Q: What is the target?

A: It is 2-amino-4-hydroxy-6-hydroxymethyldihydropteridine diphosphokinase from Actinomycetota, an enzyme of folate synthesis.

Q: Here are the sequences.

Target: MKAIVALGSNLGDRFDYLQKALTEINEISDTEVLDISSVYETLPVGGPEQGNYLNAVISVKTDFSAEEFLLKLLLIELNLGRERTTNWGPRTIDLDLIWFDNQKIDSENLTLPHPRAHERCFVIKPWSEIDTEATLNGKKIKDLLQDLDCSGINLFPSKLVKV

Starting minibinder: SEEVREAVETIAELVEEVRRLMRLAKELRREGGEEARRLAREAEEQIDRLVREILEIGKKYGIPLKEFMGETKPEIFGEKYRRFLER

Modelled complex:
């Protein structure tokens, strides 16, 4: 089964957290990272004092169900955010399951496709890089991208690698 | 209810066991060698069984796993759960 996962970090060494998360995802049993987007930096709207996100999108092949895979992503988030000693820390990585094998799911813990992905340039723009024929709720990703305001999103020079 | 409280506590224990197994599997794969890879696979298979158990318990009792899995200290976990019930 194929999954689309969005990665985000706005705290600490943001690129390092994206790379660690990608590596952890690729190490999930019966799972392989397929395509990896460019990394984008999202500038804050209205001010320079807010933290900027780094964002990327990946495609993943997995034998797990959507709910099993979601839980594995949540555990990765927990472990990367909890590697700080002594204290509960804020989370340093966000992993969002965007799309899973064209399934529609609406449960307590999972709504697929992700209900807000279609309005998020930091998801749609990197997703369009890795799958030109992708559709979301019957619309092509490239068409969704044309209608989005991506002026606050810039290419980040470092690239994620499958390790 | 008492059943829901017990289910939340069980989920917290299972999450901590999964985290221990994830660390163990990672360490074993870094060591390398045939025996370490075999033990890592066993740990990963146990992780998968526990993940399914967590999902089943959460579904049975309507527990919002995403809101609760980020918290592993029992006193704080219990407080988040009490506030959830009061909503």
């Amino acid at each position: 089964m194929k999954a689309i996962v969005a990665l985000g970090s706005n705290l600490g060494d943001r690129f390092d957290y994206l790379q660690k998360a990608l590596t952890e995802i690729n190490e999930i049993s019966d799972t392989e990272v397929l395509d990896i987007s460019s990394v984008y930096e999202t500038l804050p709207v209205g001010g320079p004092e807010q933290g900027n996100y780094l964002n990327a999108v990946i495609s993943v092949k997995t034998d797990f169900s959507a709910e099993e895979f979601l839980l594995k992503l949540l555990l990765i988030e927990l472990n990367l955010g909890r590697e700080r000693t002594t204290n509960w820390g804020p989370r340093t990585i966000d992993l969002d399951l965007i799309w899973f094998d064209n399934q529609k799911i609406d449960s307590e813990n999972l709504t697929l496709p992700h209900p807000r992905a279609h309005e998020r340039c930091f998801v749609i723009k990197p997703w369009s890089e890795i799958d030109t024929e992708a559709t979301l709720n019957g619309k092509k990703i490239k068409d969704l991208l044309q209608d989005l305001d991506c002026s606050g999103i810039n290419l980040f020079p470092s690239k994620l690698v499958k390790v | 209810s008492e059943e829901v409280r017990e289910a939340v506590e069980t989920i917290a224990e299972l999450v901590e066991e999964v985290r221990r197994l994830m660390r163990l599997a990672k360490e074993l794969r870094r060591e390398g060698g045939e025996e370490a890879r075999r033990l890592a696979r066993e740990a990963e298979e146990q992780i998968d069984r526990l993940v399914r158990e967590i999902l089943e318990i959460g579904k049975k009792y309507g527990i919002p796993l995403k809101e609760f899995m980020g918290e592993t200290k029992p006193e704080i976990f219990g407080e988040k759960y009490r506030r959830f019930l009061e909503r």

Where do they meet?

A: The binder's first three helices lie against a target helix bearing Leu71, Leu74, Leu75 and Leu78. Charged target residues, including Glu67, Glu68, Lys72 and Arg82, border this hydrophobic patch. All structures and binding outcomes here come from a prediction model, and none has been measured experimentally.

Q: What do V18I and I54M do, in binder helices 1 and 2?

A: Together they are predicted to weaken binding. Ile18 touches the target's Leu75 and Met54 its Leu71, just as their predecessors did. The contacts don't explain the loss, and the starting design remains the working design.

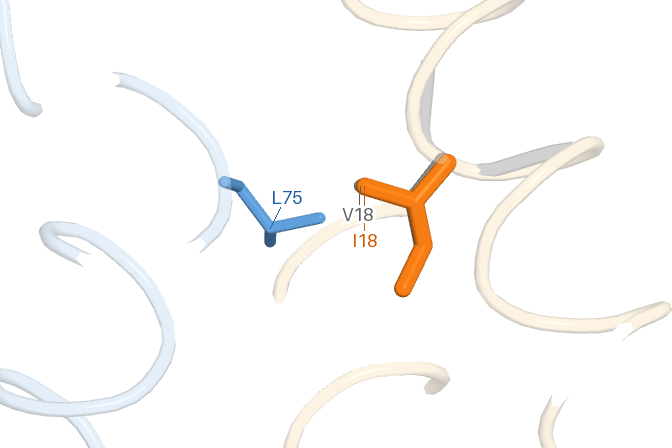
V18I beside target Leu75, with the old side chain gray, the new one orange and the target blue. Each close-up shows one of several predicted models, with close polar atoms joined by dashes; the discussion ignores those that don't recur across predictions.

Q: What about D48G, in helix 2?

A: It is predicted to weaken binding greatly, and the model finds no reliable placement for the binder. Asp48 rests against the target's Phe64 and forms a salt bridge with its Lys72. Glycine can do neither, and may also loosen the helix.

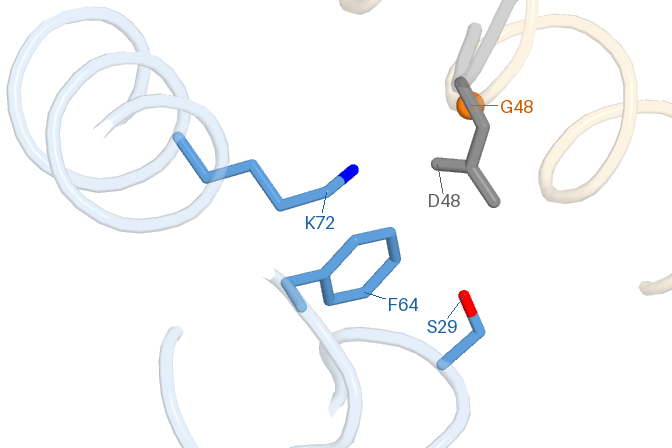
D48G with target Ser29, Phe64 and Lys72.

Q: And R19Y, in helix 1?

A: This variant is less likely to bind, by the model. Arg19 touches the target's Leu78 and hydrogen-bonds to its Asn79, though it sits near the like-charged Arg82. Tyrosine removes that repulsion and bonds to the backbone of target Leu75, but gives up Leu78. The binder's Met22, Val51 and Lys66 also lose contacts, suggesting that the ring fits awkwardly.

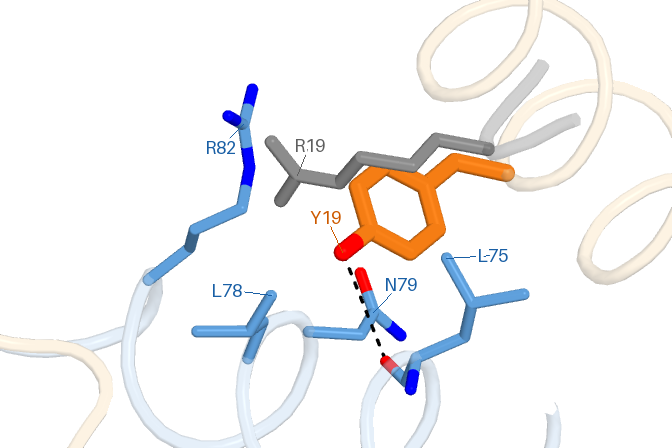
R19Y with target Leu75, Leu78, Asn79 and Arg82.

Q: How does R19L fare with E71S, in helix 3?

A: The pair is predicted to strengthen binding and enters the working design. Leu19 lies against the target's Leu78, Asn79 and Arg82 without bringing a positive charge. The binder's Arg23 now hydrogen-bonds to Asn79, and its Arg29 pairs with target Glu27. Binder position 71 has no lasting contact either way, so leucine is the likelier cause, though it is not tested alone.

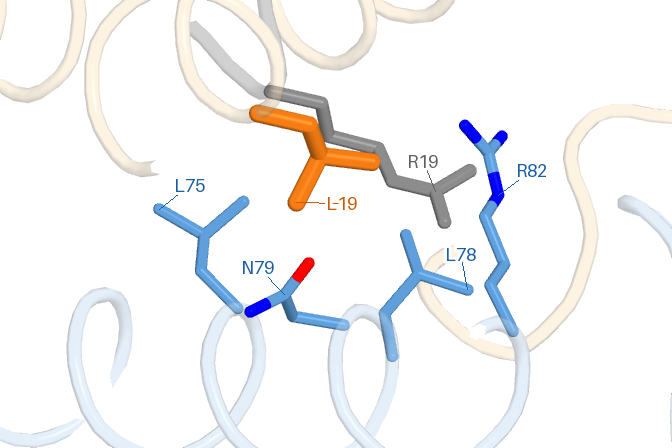
R19L with target Leu75, Leu78, Asn79 and Arg82.

Q: What happens with D48E?

A: The mutation is predicted to be harmful. Glutamate keeps the contacts with target Phe64 and Lys72, but the binder's Arg29 and Arg52 lose their salt bridges to target Glu27 and Glu68. The extra carbon may disturb the spacing between the proteins.

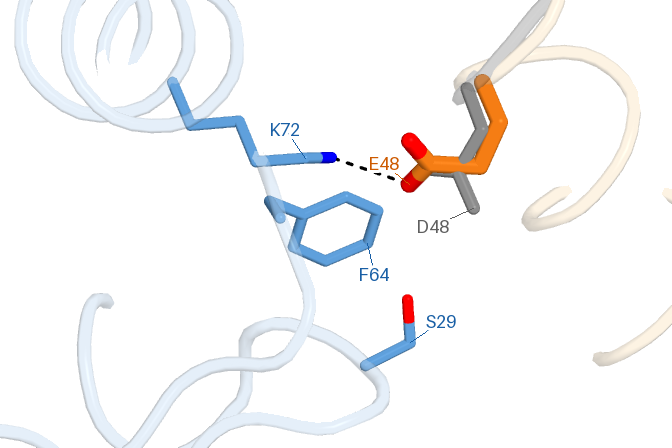
D48E with target Ser29, Phe64 and Lys72.

Q: What about E44D and D48N in helix 2, with K66F in helix 3 and F84K in helix 4?

A: They are predicted to boost binding, and all four are carried forward. The binder shifts, with Asp44 still touching the target's Ser29. Asn48 hydrogen-bonds to target Ser29 and Lys72 while staying against Phe64. Phe66 covers target Leu70 as well as the Leu74 that lysine touched, plausibly a better match for this greasy surface. Binder position 84 has no stable contact in this variant, and no single mutation can take the credit.

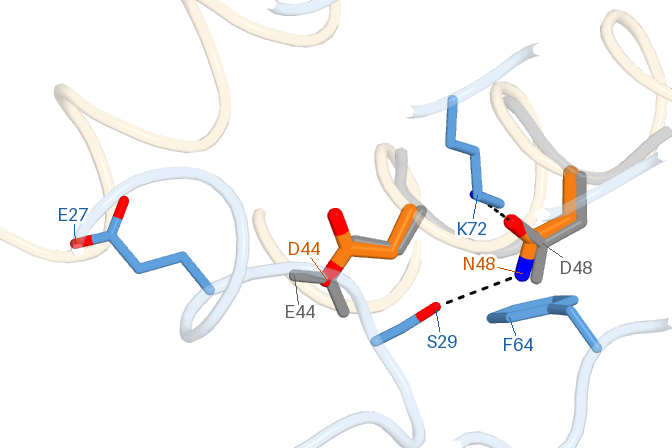
D48N and E44D with target Glu27, Ser29, Phe64 and Lys72.

Q: And R29V in helix 1, with E75V in helix 4?

A: This pair is predicted to diminish binding, so neither is kept. Val29 loses arginine's salt bridge to target Glu27, while binder position 75 stays clear of the target. The lost bridge could matter, but so could valine's poor fit to helices.

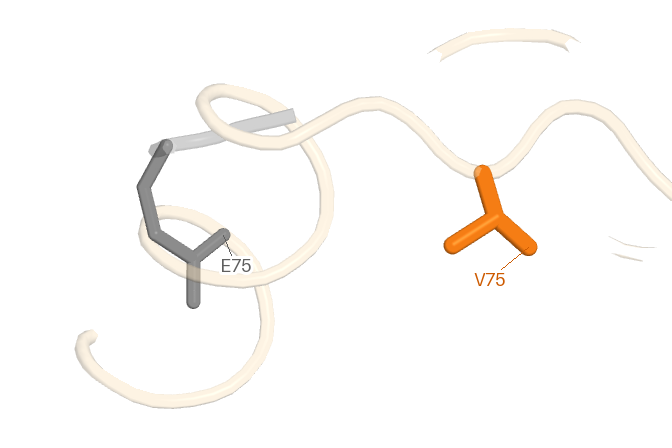
E75V, with the old binder overlaid on the new pose and no target residue near enough to draw.

Q: What of V51I and L55F in helix 2, with E79D and Y81R in helix 4?

A: By the model, this variant is much less likely to bind. Ile51 keeps the target's Leu71 but trades Glu68 for Lys72 and Leu75, while Phe55 keeps leucine's partners, Glu67, Glu68 and Leu71. The binder's Ile54 and Met69 lose target Leu71 and Leu75, respectively, so added bulk may be crowding the center. Asp79 makes no lasting contact, and Arg81 only grazes target Arg116.

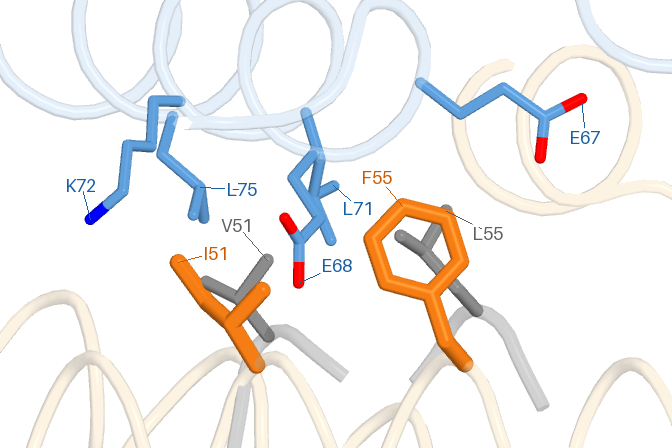
L55F and V51I with target Glu67, Glu68, Leu71, Lys72 and Leu75.

Q: How about D44S with N48F?

A: They are predicted to weaken binding severely, leaving no dependable pose. Asp44 touches the target's Ser29 in the working design, and Asn48 bonds to its Ser29 and Lys72. Phenylalanine cannot make those bonds and may be too large, though Ser44 could share the blame.

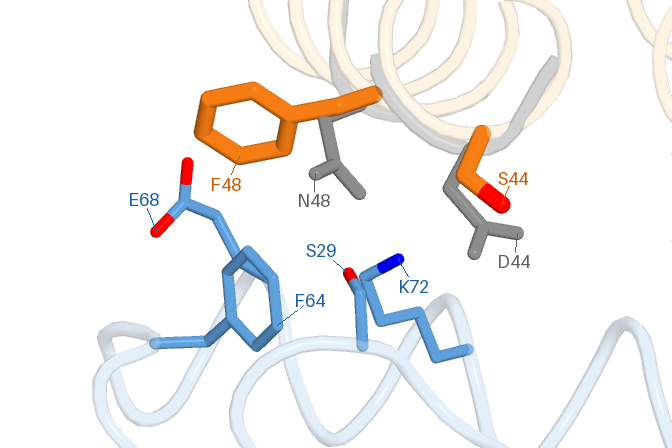
N48F and D44S, overlaid on the earlier design's pose, with target Ser29, Phe64, Glu68 and Lys72.

Q: What does K73Y do, in the loop after helix 3?

A: It is predicted to be helpful and joins the working design. Lysine has no stable partner, whereas tyrosine lies against the target's Leu78 and Arg82. An aromatic ring suits both a leucine and the flat end of an arginine, which may explain the gain. The pose also shifts: binder Leu65 gains target Leu71 and Leu74, binder Pro64 reaches target Glu108, and binder Met69 leaves target Leu71 and Leu75.

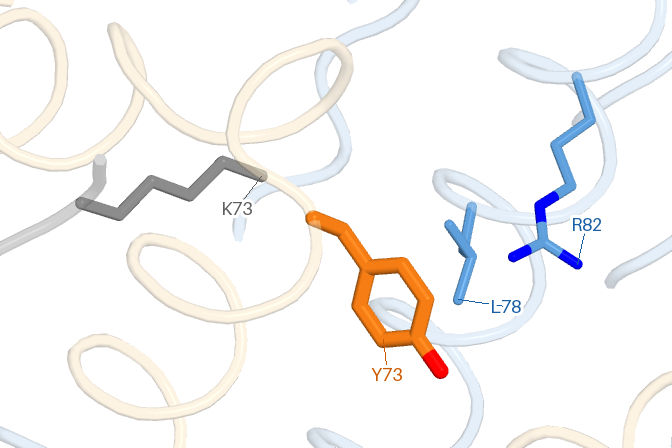
K73Y with target Leu78 and Arg82, the old binder overlaid on the new pose.

Q: And Q46I, in helix 2, with K84R?

A: These are predicted to be harmless but bring no gain, so neither is adopted. Binder position 46 stays off the target. Lys84 by now pairs with target Asp96, whereas arginine merely brushes target Arg116, so that salt bridge appears dispensable.

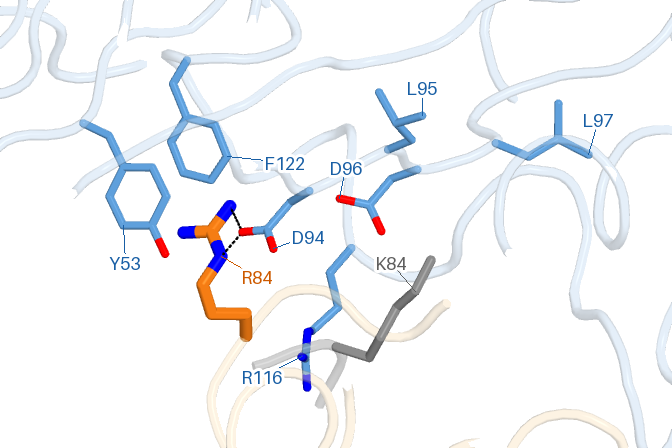
K84R with target Tyr53, Asp94, Leu95, Asp96, Leu97, Arg116 and Phe122.

Q: What about L19K with K84S?

A: The pair is predicted to diminish binding sharply. Lys19 keeps the target's Leu78 and Asn79 but returns a positive charge near its Arg82. Ser84 swaps the salt bridge for hydrogen bonds to target Asp96, His114 and the Arg116 backbone. The binder moves, and its Leu65 comes off target Leu71, Leu74 and Asn109. Repulsion is a plausible cause, but the mutations are not separated.

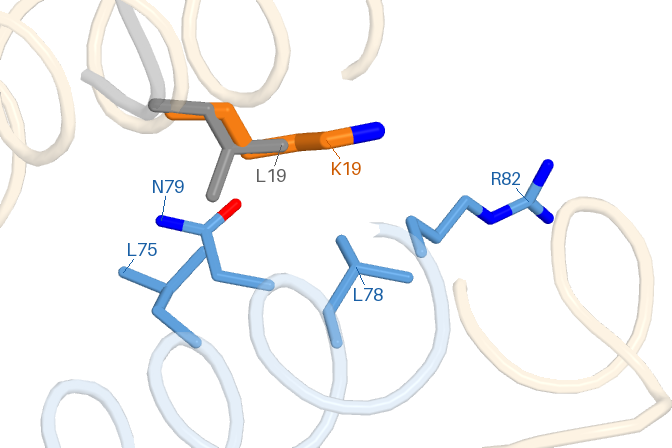
L19K with target Leu75, Leu78, Asn79 and Arg82.

Q: And K80A, in helix 4?

A: Predicted binding is about the same, and the working design keeps lysine. Lys80 only skims the target's Asp94, so alanine probably has little to lose.

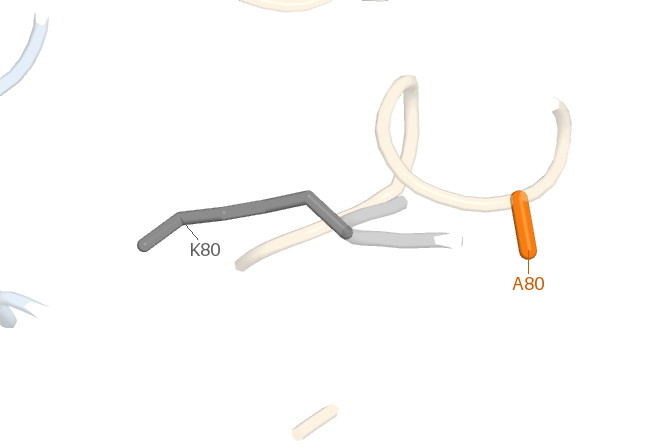
K80A, with the old binder overlaid on the new pose and no target residue near enough to draw.

Q: How do L19F and L55Y fare?

A: They are predicted to be very harmful. Phe19 adds target Leu75 and Arg82 to leucine's contacts, but the binder's Val18 and Met22 lose Leu75. Tyr55 hydrogen-bonds to target Glu67 yet leaves Leu71. Both rings seem to disrupt existing hydrophobic packing, although their shares of the loss are unknown.

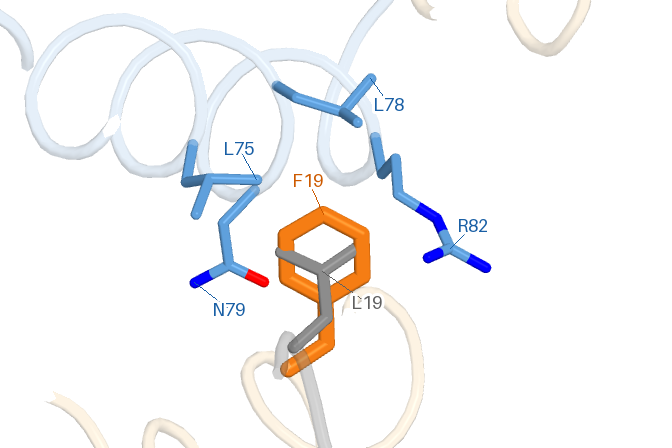
L19F with target Leu75, Leu78, Asn79 and Arg82.

Q: What about N48D with R83E, in helix 4?

A: Together they are predicted to be neutral, and they are not kept. Asp48 retains target Ser29 and Phe64 and turns the hydrogen bond to Lys72 into a salt bridge, but lies near the like-charged target Asp30. Glu83 pairs with target Arg91, where arginine had no regular partner. Attraction and repulsion may roughly cancel.

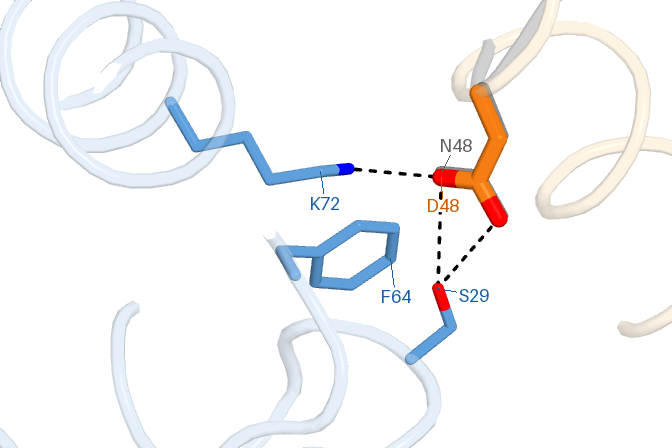
N48D with target Ser29, Phe64 and Lys72.

Q: And R29A?

A: It is predicted to be harmless, without improving on the working design. Alanine gives up the salt bridge to target Glu27, so that bridge seems to add little. The earlier loss with R29V and E75V therefore more likely reflects one or both valines.

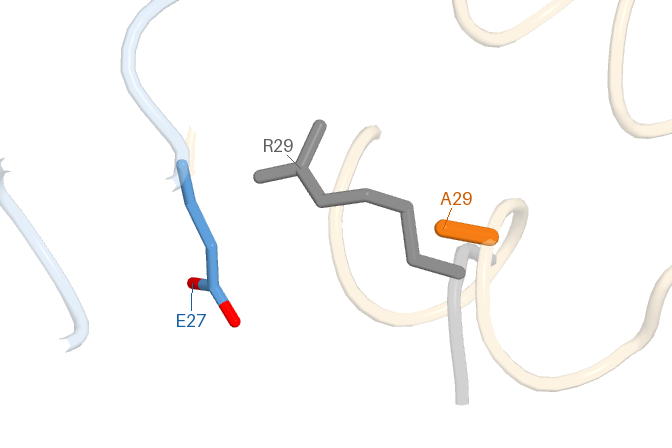
R29A with target Glu27.

Q: What of E34P and R49E in helix 2, with Y81L and K84Y in helix 4?

A: The variant is about as likely to bind, by the model, and is set aside. Binder positions 34, 49 and 81 have no lasting target contact before or after. Tyr84 exchanges the bridge to target Asp96 for a hydrogen bond to the backbone of target Glu108, again suggesting a tolerant position.

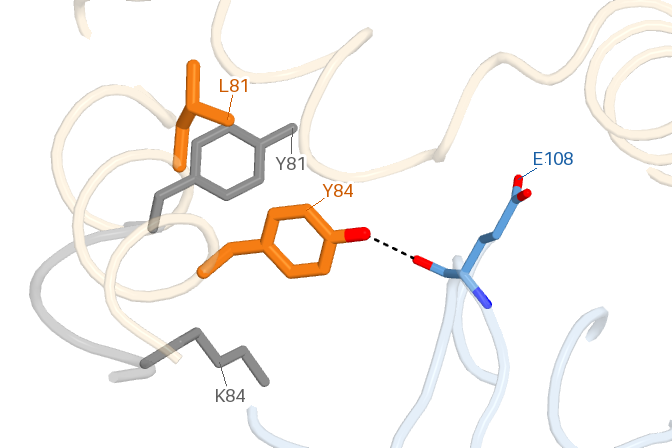
K84Y and Y81L with target Glu108, the old binder overlaid on the new pose.

Q: Which design comes out best?

A: It is the one carrying R19L, E44D, D48N, K66F, E71S, K73Y and F84K. It is predicted to bind far better than the start, and its interface is modelled with confidence.

Final sequence: SEEVREAVETIAELVEEVLRLMRLAKELRREGGEEARRLAREADEQINRLVREILEIGKKYGIPLFEFMGSTYPEIFGEKYRRKLER

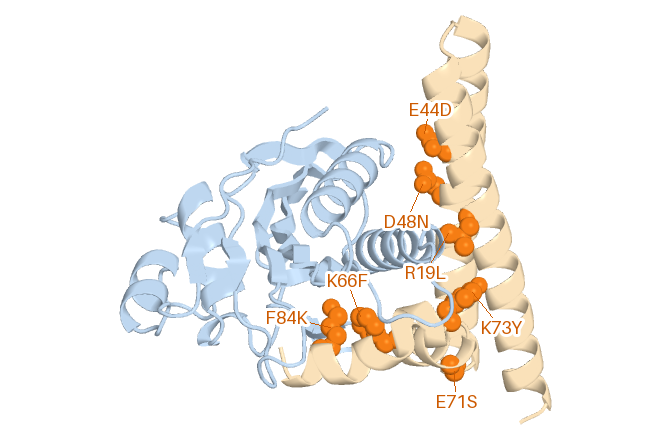
The final complex, with the target pale blue, the binder pale orange and side chains that differ from the start as orange spheres.

Q: So what does this target want from a binder?

A: The predictions favor close hydrophobic cover of its leucine-rich helix. Binder Val18 and Met22 meet target Leu75, while Val51, Ile54 and Leu55 gather around target Leu71. Binder Leu65 and Phe66 cover target Leu70 and Leu74, and Leu19 and Tyr73 meet target Leu78.

Near the target's Arg82, the model prefers an uncharged, medium-sized side chain at binder position 19 and a tyrosine at 73. Binder position 48 does best with a short polar residue, asparagine or aspartate, that reaches target Lys72. The outlying salt bridges from binder positions 29 and 84 appear optional.

The predictions argue against positive charge or aromatic rings at binder position 19, and against glycine or longer side chains at 48. Extra bulk at 51 and 55 also looks unfavorable, though it appears only in combined mutations.